Client: The site on this putative transcriptional regulator mixes leucines and isoleucines with threonines and charged side chains. How does an antibody Fv cover the greasy parts while satisfying the polar groups it takes away from water?

The target is: MNANLAPKKLRVRASVLDQARRLCGFTSDEQLGAELGLSSTTVRNLRHGRTSPTLITALKISRLAGVPIEGLIVEQADESAPAA

The starting Fv is: VH: EVQLVESGPALVKPTQTLTLTCSFSGFSLSTGTVGVSWIRQPPGKALEWLALIAVIGGNDYITYSSSLKTRLTISKDTSKSQVVLTMTNMDPVDTATYYCARMLLEVEDVLIYIDLWGRGTLVTVSS VL: QPVLTQPPSASGTPGQRVTISCSGSSSIFGSLVISWYQQVPGTAPKLLIYGNNKRASGVPDRFSGSKSATSASLAISGLQSEDEADYYCAAYDDSRDDRYVFGGGTKLTVL

The predicted pose of the binder on its target:
């Protein structure tokens, strides 16, 4: 309902993270995180669209997945999470 | 030939807003492989990075110096090949030469660095 | 405290080899990739070294860079009077926020 009103957010496509894991032979986000210099929690947050990558992280993912940097980033409507 | 040229006022009064324009040629921000940064240098002092804008996936990726973040706004006008920096509430300590510069984003080696600088423009903040 | 620290000055005589150091916090320095810039007084900086040890186009091979986990160095062999300038190390640092950082600069005097 409110997608037209949500602010835009820059996010990594989850499929690009999956391709990075496939090409590198990683079976977990923990292994991908170690290669990216990130915790598995940070990788999961990227995968689920909760956070934006740093520019360095975006370059690393682009290299690992063999996807141009402009192809790994997607604009996503910001969907506010309920207060926890 | 790749060039960047800064333009803006040479003199600004305290509390005024500074607006600087970087006019560039020989490259495009739309390729996702380059960005533009602003850097300043007070007379006789070190270089201080201010802001970066790059275009990633059709969207602006923007970051600011944390200490100056509340005073800075960077934007682009792709049709004019320009990047604009505004800095609010100018003070005499902000007197500096202001540079715009091209940042390269190199995927293969995961590199982000300045490869080309403008000539700089001196901005004096004085009553 | 600055992310990148350089000595404020260095000196040498023509023909000598000079090194300029750049160091930082041991917790983040190993992950940084260092660039070096030369600034002749009254001019804009120019890129000398990127990627820790790669020379920019047109830079003489007497300039070289190296990096360890805790420090980086710019070496200038065959020192010439025209090398008298300020030298800055720099890096893109995303350990907290995405930012580009410069060292404090080293003024090289050719005696």

Consultant: All structures and binding outcomes here are computed, not measured. Numbering runs sequentially along each chain; antibody residues carry VH or VL, and the rest are the target's. Each variant is compared with the reference, the best design so far.

Client: How does VH Tyr61Phe + VL Asp98Lys compare with the starting design in affinity?

Consultant: It is predicted to fall far short. VH Tyr61 and VL Asp98 both hydrogen-bond to the backbone of target Leu55, and neither replacement does. The VH ring also trades target Leu10 for Thr54, and VL Tyr92 loses contact with Leu55. Leaving that backbone without partners may be costly, but the pair cannot show which swap matters.

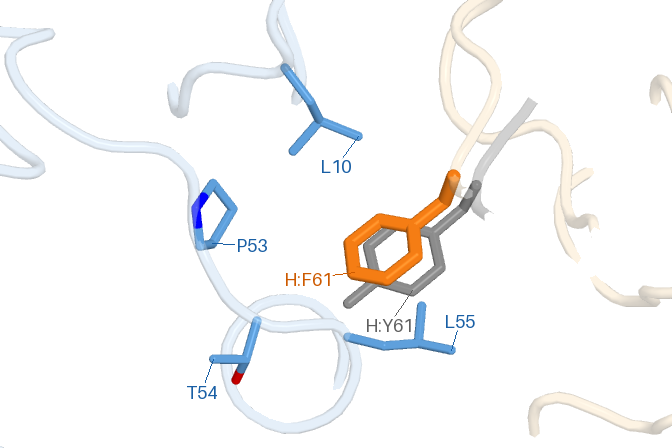
VH Tyr61Phe near target Leu10, Thr54 and Leu55, with the old side chain gray, the new one orange and target residues blue. The close-ups each come from a single predicted structure, whose polar contacts are dashed; the discussion ignores those that don't recur across predictions.

Client: True or false: VH Leu105Tyr + VH Glu106Gly would favor binding.

Consultant: False; it is predicted to disfavor binding strongly. The tyrosine keeps leucine's contact with target Leu55 and adds Leu59, but VH Val110 comes away from target Ile56. VH position 106 only grazes Leu59 either way. The bulky ring may displace CDR-H3, or the glycine may loosen it.

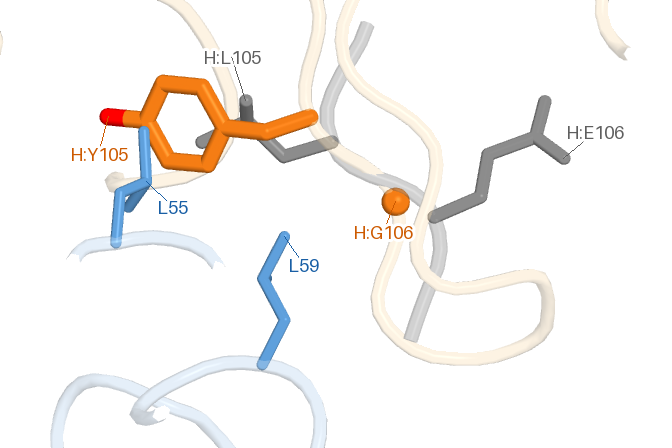
VH Leu105Tyr + VH Glu106Gly near target Leu55 and Leu59.

Client: Is the interaction likely to be reinforced by VH Gly57Leu?

Consultant: No, the prediction is that it is undermined. Glycine hardly reaches target Glu70, whereas leucine lies against Glu70 and Ile73, and VH Ile56 picks up target Leu10. These added contacts do not explain the loss. Perhaps CDR-H2 needs glycine's backbone freedom here.

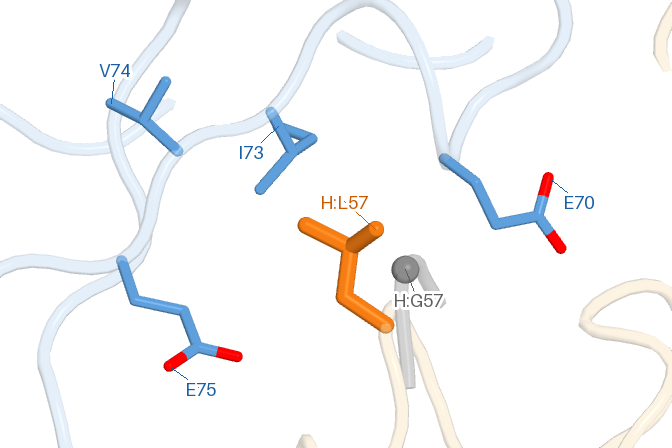
VH Gly57Leu near target Glu70, Ile73, Val74 and Glu75.

Client: How does VL Asp98Leu compare with the reference?

Consultant: Its predicted affinity falls short. Aspartate rests against target Thr54 and hydrogen-bonds to the Leu55 backbone, while leucine makes no lasting contact. The two side chains are similar in shape, so this single swap suggests that the position needs a hydrogen-bond acceptor.

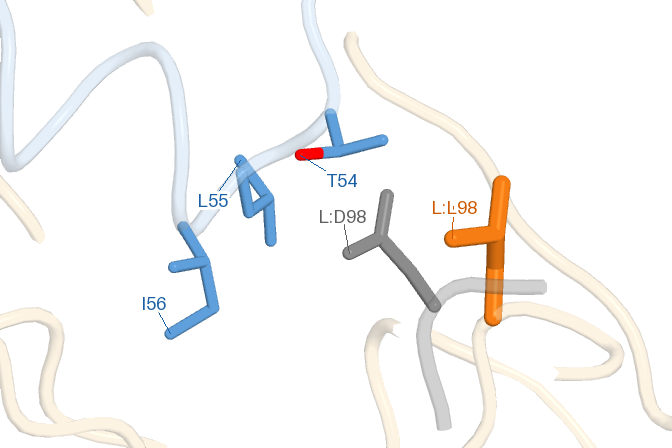
VL Asp98Leu near target Thr54, Leu55 and Ile56.

Client: True or false: VH Ile56Val would favor binding.

Consultant: False; modelled binding is about the same. Isoleucine spans target Ile69 and Ile73, and valine, a carbon shorter, keeps only Ile69. The reach to Ile73 seems to matter little, but with nothing gained, isoleucine stays.

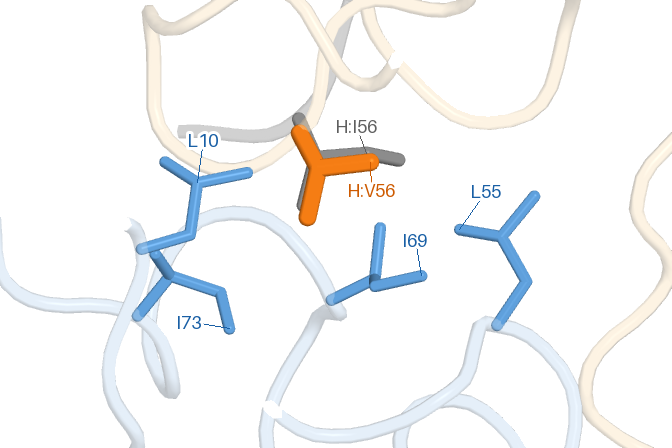
VH Ile56Val near target Leu10, Leu55, Ile69 and Ile73.

Client: Is VH Leu111Ile likely to reinforce the interaction?

Consultant: No, it is expected to leave it much as it is. Either isomer only brushes target Leu59, so moving the branch point probably changes little at the interface. The reference keeps leucine.

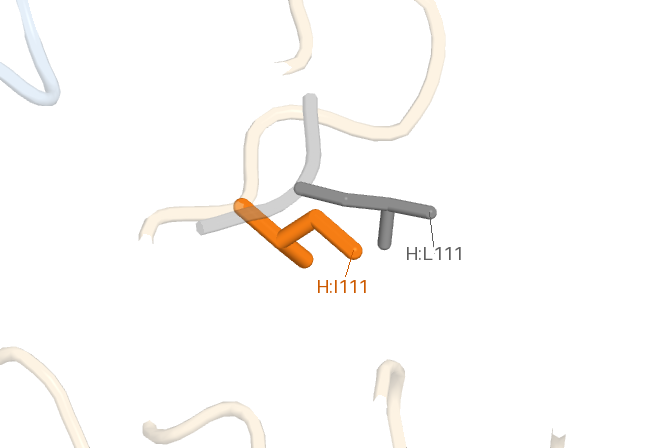
VH Leu111Ile, with no target residue near enough to be drawn.

Client: Where does VH Leu111Pro + VL Asp94Pro stand against the reference?

Consultant: Far below it in predicted affinity. In the reference, VL Asp94 hydrogen-bonds to target Thr54 and sits against Thr54 and Ile56, while VH Leu111 is peripheral. The variant cannot be placed reliably on the target, so its contacts are unknown. Proline lacks aspartate's polar group and restricts the backbone, which could distort either CDR3 loop.

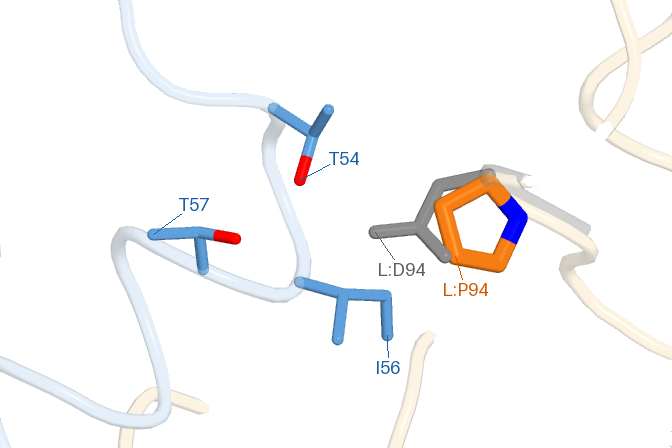
VL Asp94Pro, overlaid on the earlier design's pose, near target Thr54, Ile56 and Thr57.

Client: True or false: VL Tyr92Phe would favor binding.

Consultant: True, as predicted, and this variant becomes the reference. Both rings lie against target Leu55 and Ile56, so the contacts alone do not explain the gain. The tyrosine hydroxyl has no hydrogen bond to the target, and removing it may spare the cost of burying a polar group beside hydrocarbon.

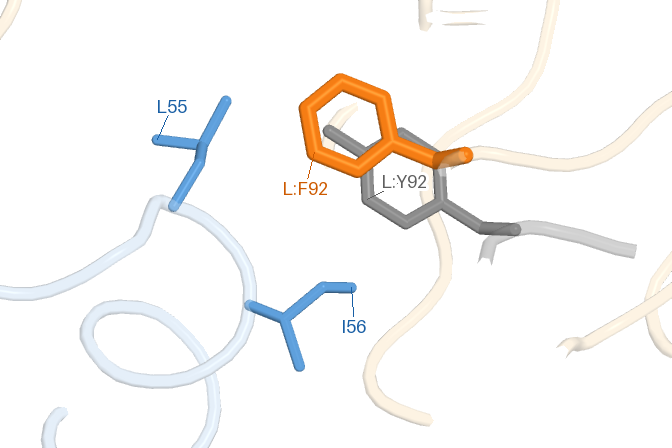
VL Tyr92Phe near target Leu55 and Ile56.

Client: Is the interaction likely to be reinforced by VH Glu108Asp + VL Asp94Leu?

Consultant: No, it is predicted to be badly undermined, and no dependable bound arrangement emerges. VH Glu108 only skims target Arg63, and aspartate preserves its charge. Leucine at VL position 94 cannot supply a side-chain hydrogen bond to target Thr54. That makes it the likelier cause, although neither swap is isolated.

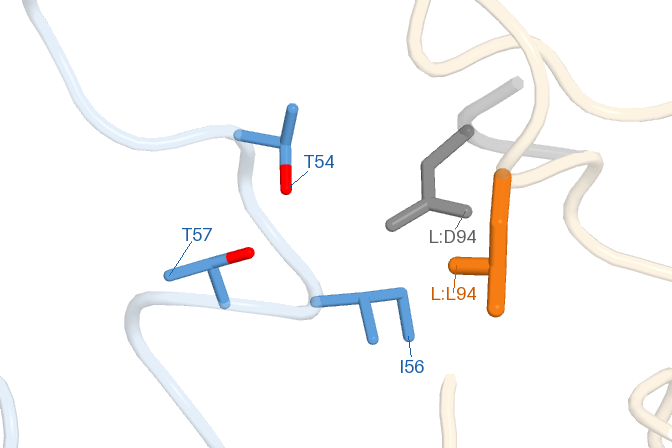
VL Asp94Leu near target Thr54, Ile56 and Thr57.

Client: How does VL Phe92Gly + VL Asp94Glu compare in affinity?

Consultant: It is computed to fall far short of the reference, and its position on the target is uncertain. Glycine removes the ring that covers target Leu55 and Ile56. Glutamate keeps the negative charge, but its extra carbon may carry the carboxylate past Thr54. Either change could be responsible.

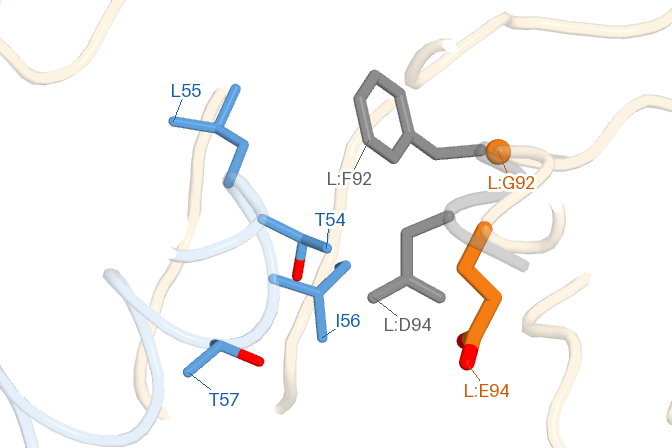
VL Phe92Gly + VL Asp94Glu, overlaid on the earlier design's pose, near target Thr54, Leu55 and Ile56.

Client: True or false: VH Ile112Tyr + VL Phe92Ser would favor binding.

Consultant: False; expected binding is much weaker. VH Ile112 meets target Leu55, Ile56 and Leu59, and tyrosine gives up Leu59. Serine loses the phenylalanine's contact with target Leu55 and scarcely reaches Ile56. VH Tyr61 gains a hydrogen bond to the Leu55 backbone, but that apparently cannot offset thinner coverage of the hydrophobic helix face.

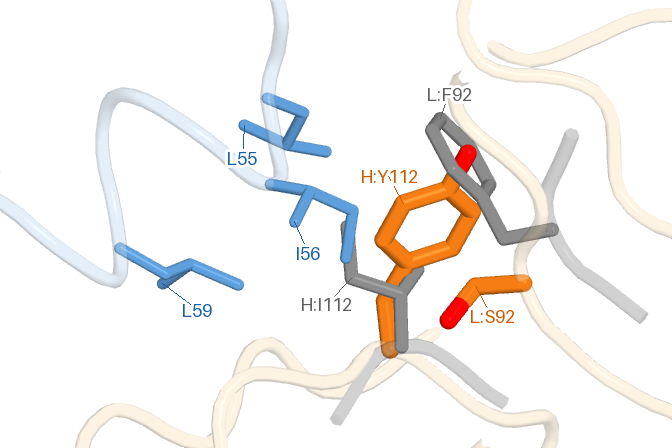
VH Ile112Tyr + VL Phe92Ser near target Leu55, Ile56 and Leu59.

Client: Is VH Ala54Val + VL Val33Ala likely to reinforce the interaction?

Consultant: Yes, it is predicted to be reinforced, and both swaps join VL Phe92 in the new reference. VH Ala54 has no stable target contact, whereas valine just reaches target Leu55. VL position 33 makes no lasting contact in either form. Valine may fill a small gap, or either swap may settle neighboring loops; such a light touch does not establish which helps.

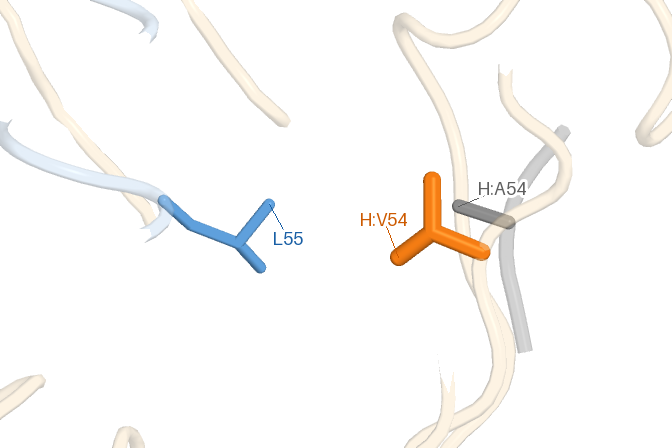
VH Ala54Val near target Leu55.

Client: How does VH Tyr61Phe alone compare with this reference?

Consultant: It matches it closely in predicted affinity, and tyrosine stays. Both rings contact target Leu10 and Leu55. In this reference the tyrosine has no hydrogen bond to the Leu55 backbone, so its hydroxyl seems dispensable. That casts suspicion on VL Asp98Lys in the earlier pair, though the surrounding design has changed.

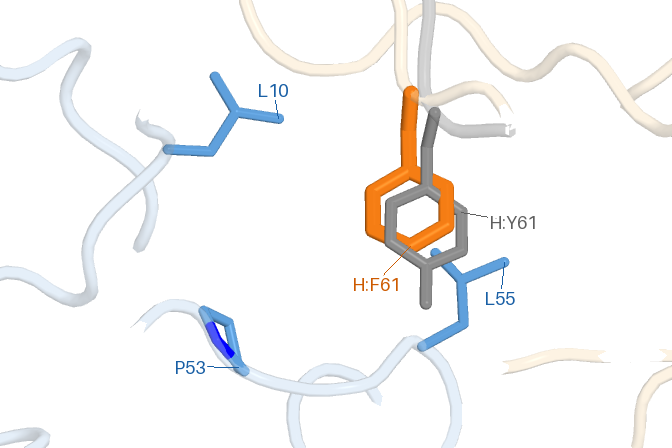
VH Tyr61Phe near target Leu10, Pro53 and Leu55.

Client: True or false: VH Val107Tyr + VL Asp98Gln would favor binding.

Consultant: False; it is computed to disfavor binding greatly. Tyrosine meets target Ser62 and Arg63, as valine does. Glutamine keeps the Thr54 contact and the hydrogen bond to the Leu55 backbone, but loses aspartate's packing against Leu55. Elsewhere, VH Asn59 reaches target Lys8, and VL Asp94 gains a hydrogen bond to the target's Ile56 backbone. These contacts hardly explain so large a drop; the ring's bulk or the lost charge might.

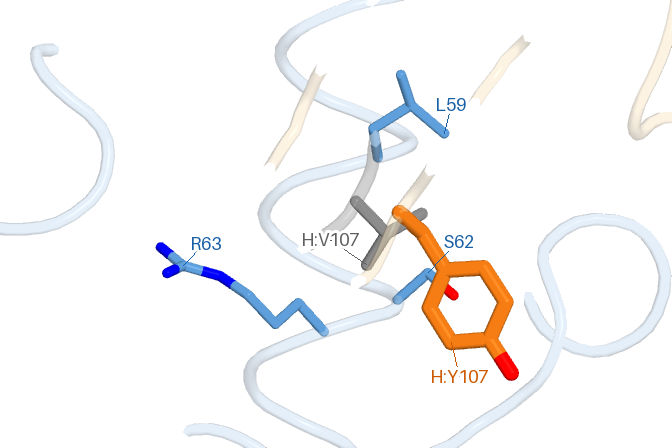
VH Val107Tyr near target Leu59, Ser62 and Arg63.

Client: Is the interaction likely to be reinforced by VH Tyr61His + VL Asp94His?

Consultant: No, it is expected to weaken. VH His61 retains tyrosine's contacts with target Leu10 and Leu55. VL His94 stays against target Ile56 but loses Thr54, hydrogen bond included. That loss fits the other variants at this position, though a more polar ring beside the target's leucines could also contribute.

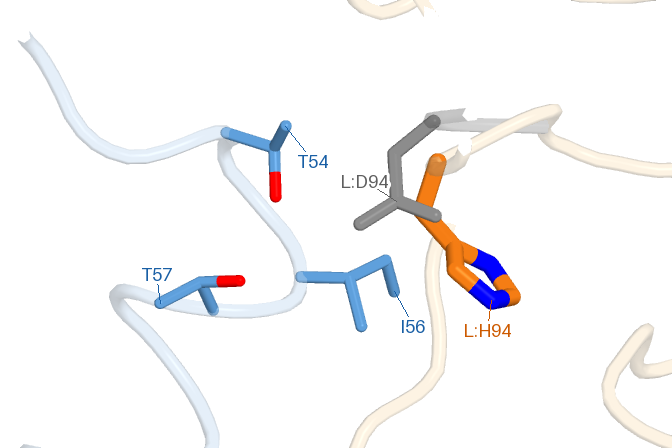
VL Asp94His near target Thr54, Ile56 and Thr57.

Client: How does VH Val54Phe compare with the reference?

Consultant: Its predicted affinity falls far short. Phenylalanine presses against target Leu55, which valine only grazes, and VH Val110 gains contact with target Leu59. Added contact again fails to explain the outcome. Taken with alanine and valine, the result suggests a space that accepts a small branched group but is strained by a ring.

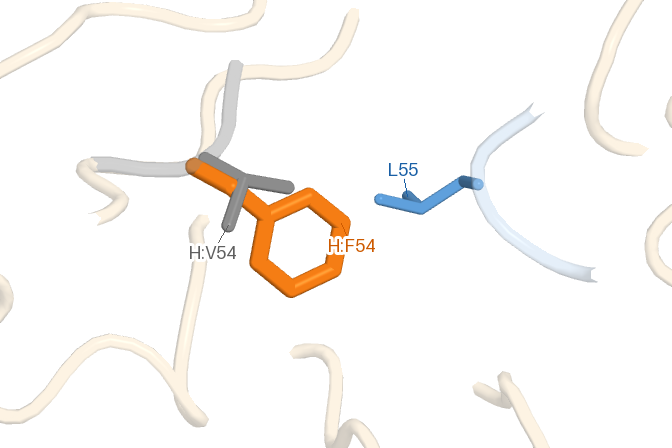
VH Val54Phe near target Leu55.

Client: Which design comes out best overall?

Consultant: The one carrying VH Ala54Val + VL Val33Ala + VL Tyr92Phe. It is predicted to bind far better than the start, and its interface is modelled with confidence.

Its sequence is: VH: EVQLVESGPALVKPTQTLTLTCSFSGFSLSTGTVGVSWIRQPPGKALEWLALIVVIGGNDYITYSSSLKTRLTISKDTSKSQVVLTMTNMDPVDTATYYCARMLLEVEDVLIYIDLWGRGTLVTVSS VL: QPVLTQPPSASGTPGQRVTISCSGSSSIFGSLAISWYQQVPGTAPKLLIYGNNKRASGVPDRFSGSKSATSASLAISGLQSEDEADYYCAAFDDSRDDRYVFGGGTKLTVL

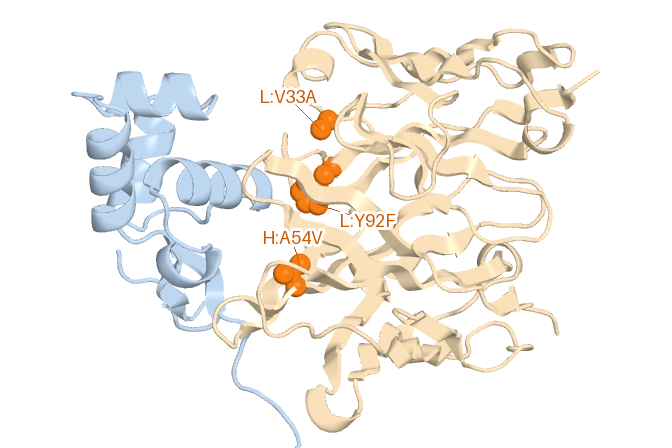
The whole final complex, with the target pale blue, the binder pale orange and the side chains that differ from the start as orange spheres.

Client: What does this target want from a binder?

Consultant: The predictions favor closely fitted hydrophobic cover for target Leu55, Ile56 and Leu59. That comes from a plain aromatic ring at VL Phe92 and aliphatic side chains at VH Leu105, VH Val110 and VH Ile112. Tyrosine or phenylalanine at VH position 61 bridges target Leu10 and Leu55. Toward the edges, isoleucine or valine at VH position 56 covers target Ile69, compact VH Val107 meets Ser62 and Arg63, and VH Asn59 hydrogen-bonds to Glu75.

Beside the greasy patch, they favor short acidic side chains: VL Asp94 for target Thr54 and VL Asp98 for the Leu55 backbone. Every variant replacing either loses predicted affinity, though only VL Asp98 is changed alone. They also favor valine at VH position 54 together with alanine at VL position 33, and glycine at VH position 57.

They argue against removing those aspartates, shrinking VL Phe92 or putting a ring at VH position 54. On the weaker evidence of paired swaps, they also discourage prolines in the CDR3 loops and tyrosines in place of the CDR-H3 aliphatic residues. A larger side chain can touch more of this target and still lower predicted affinity.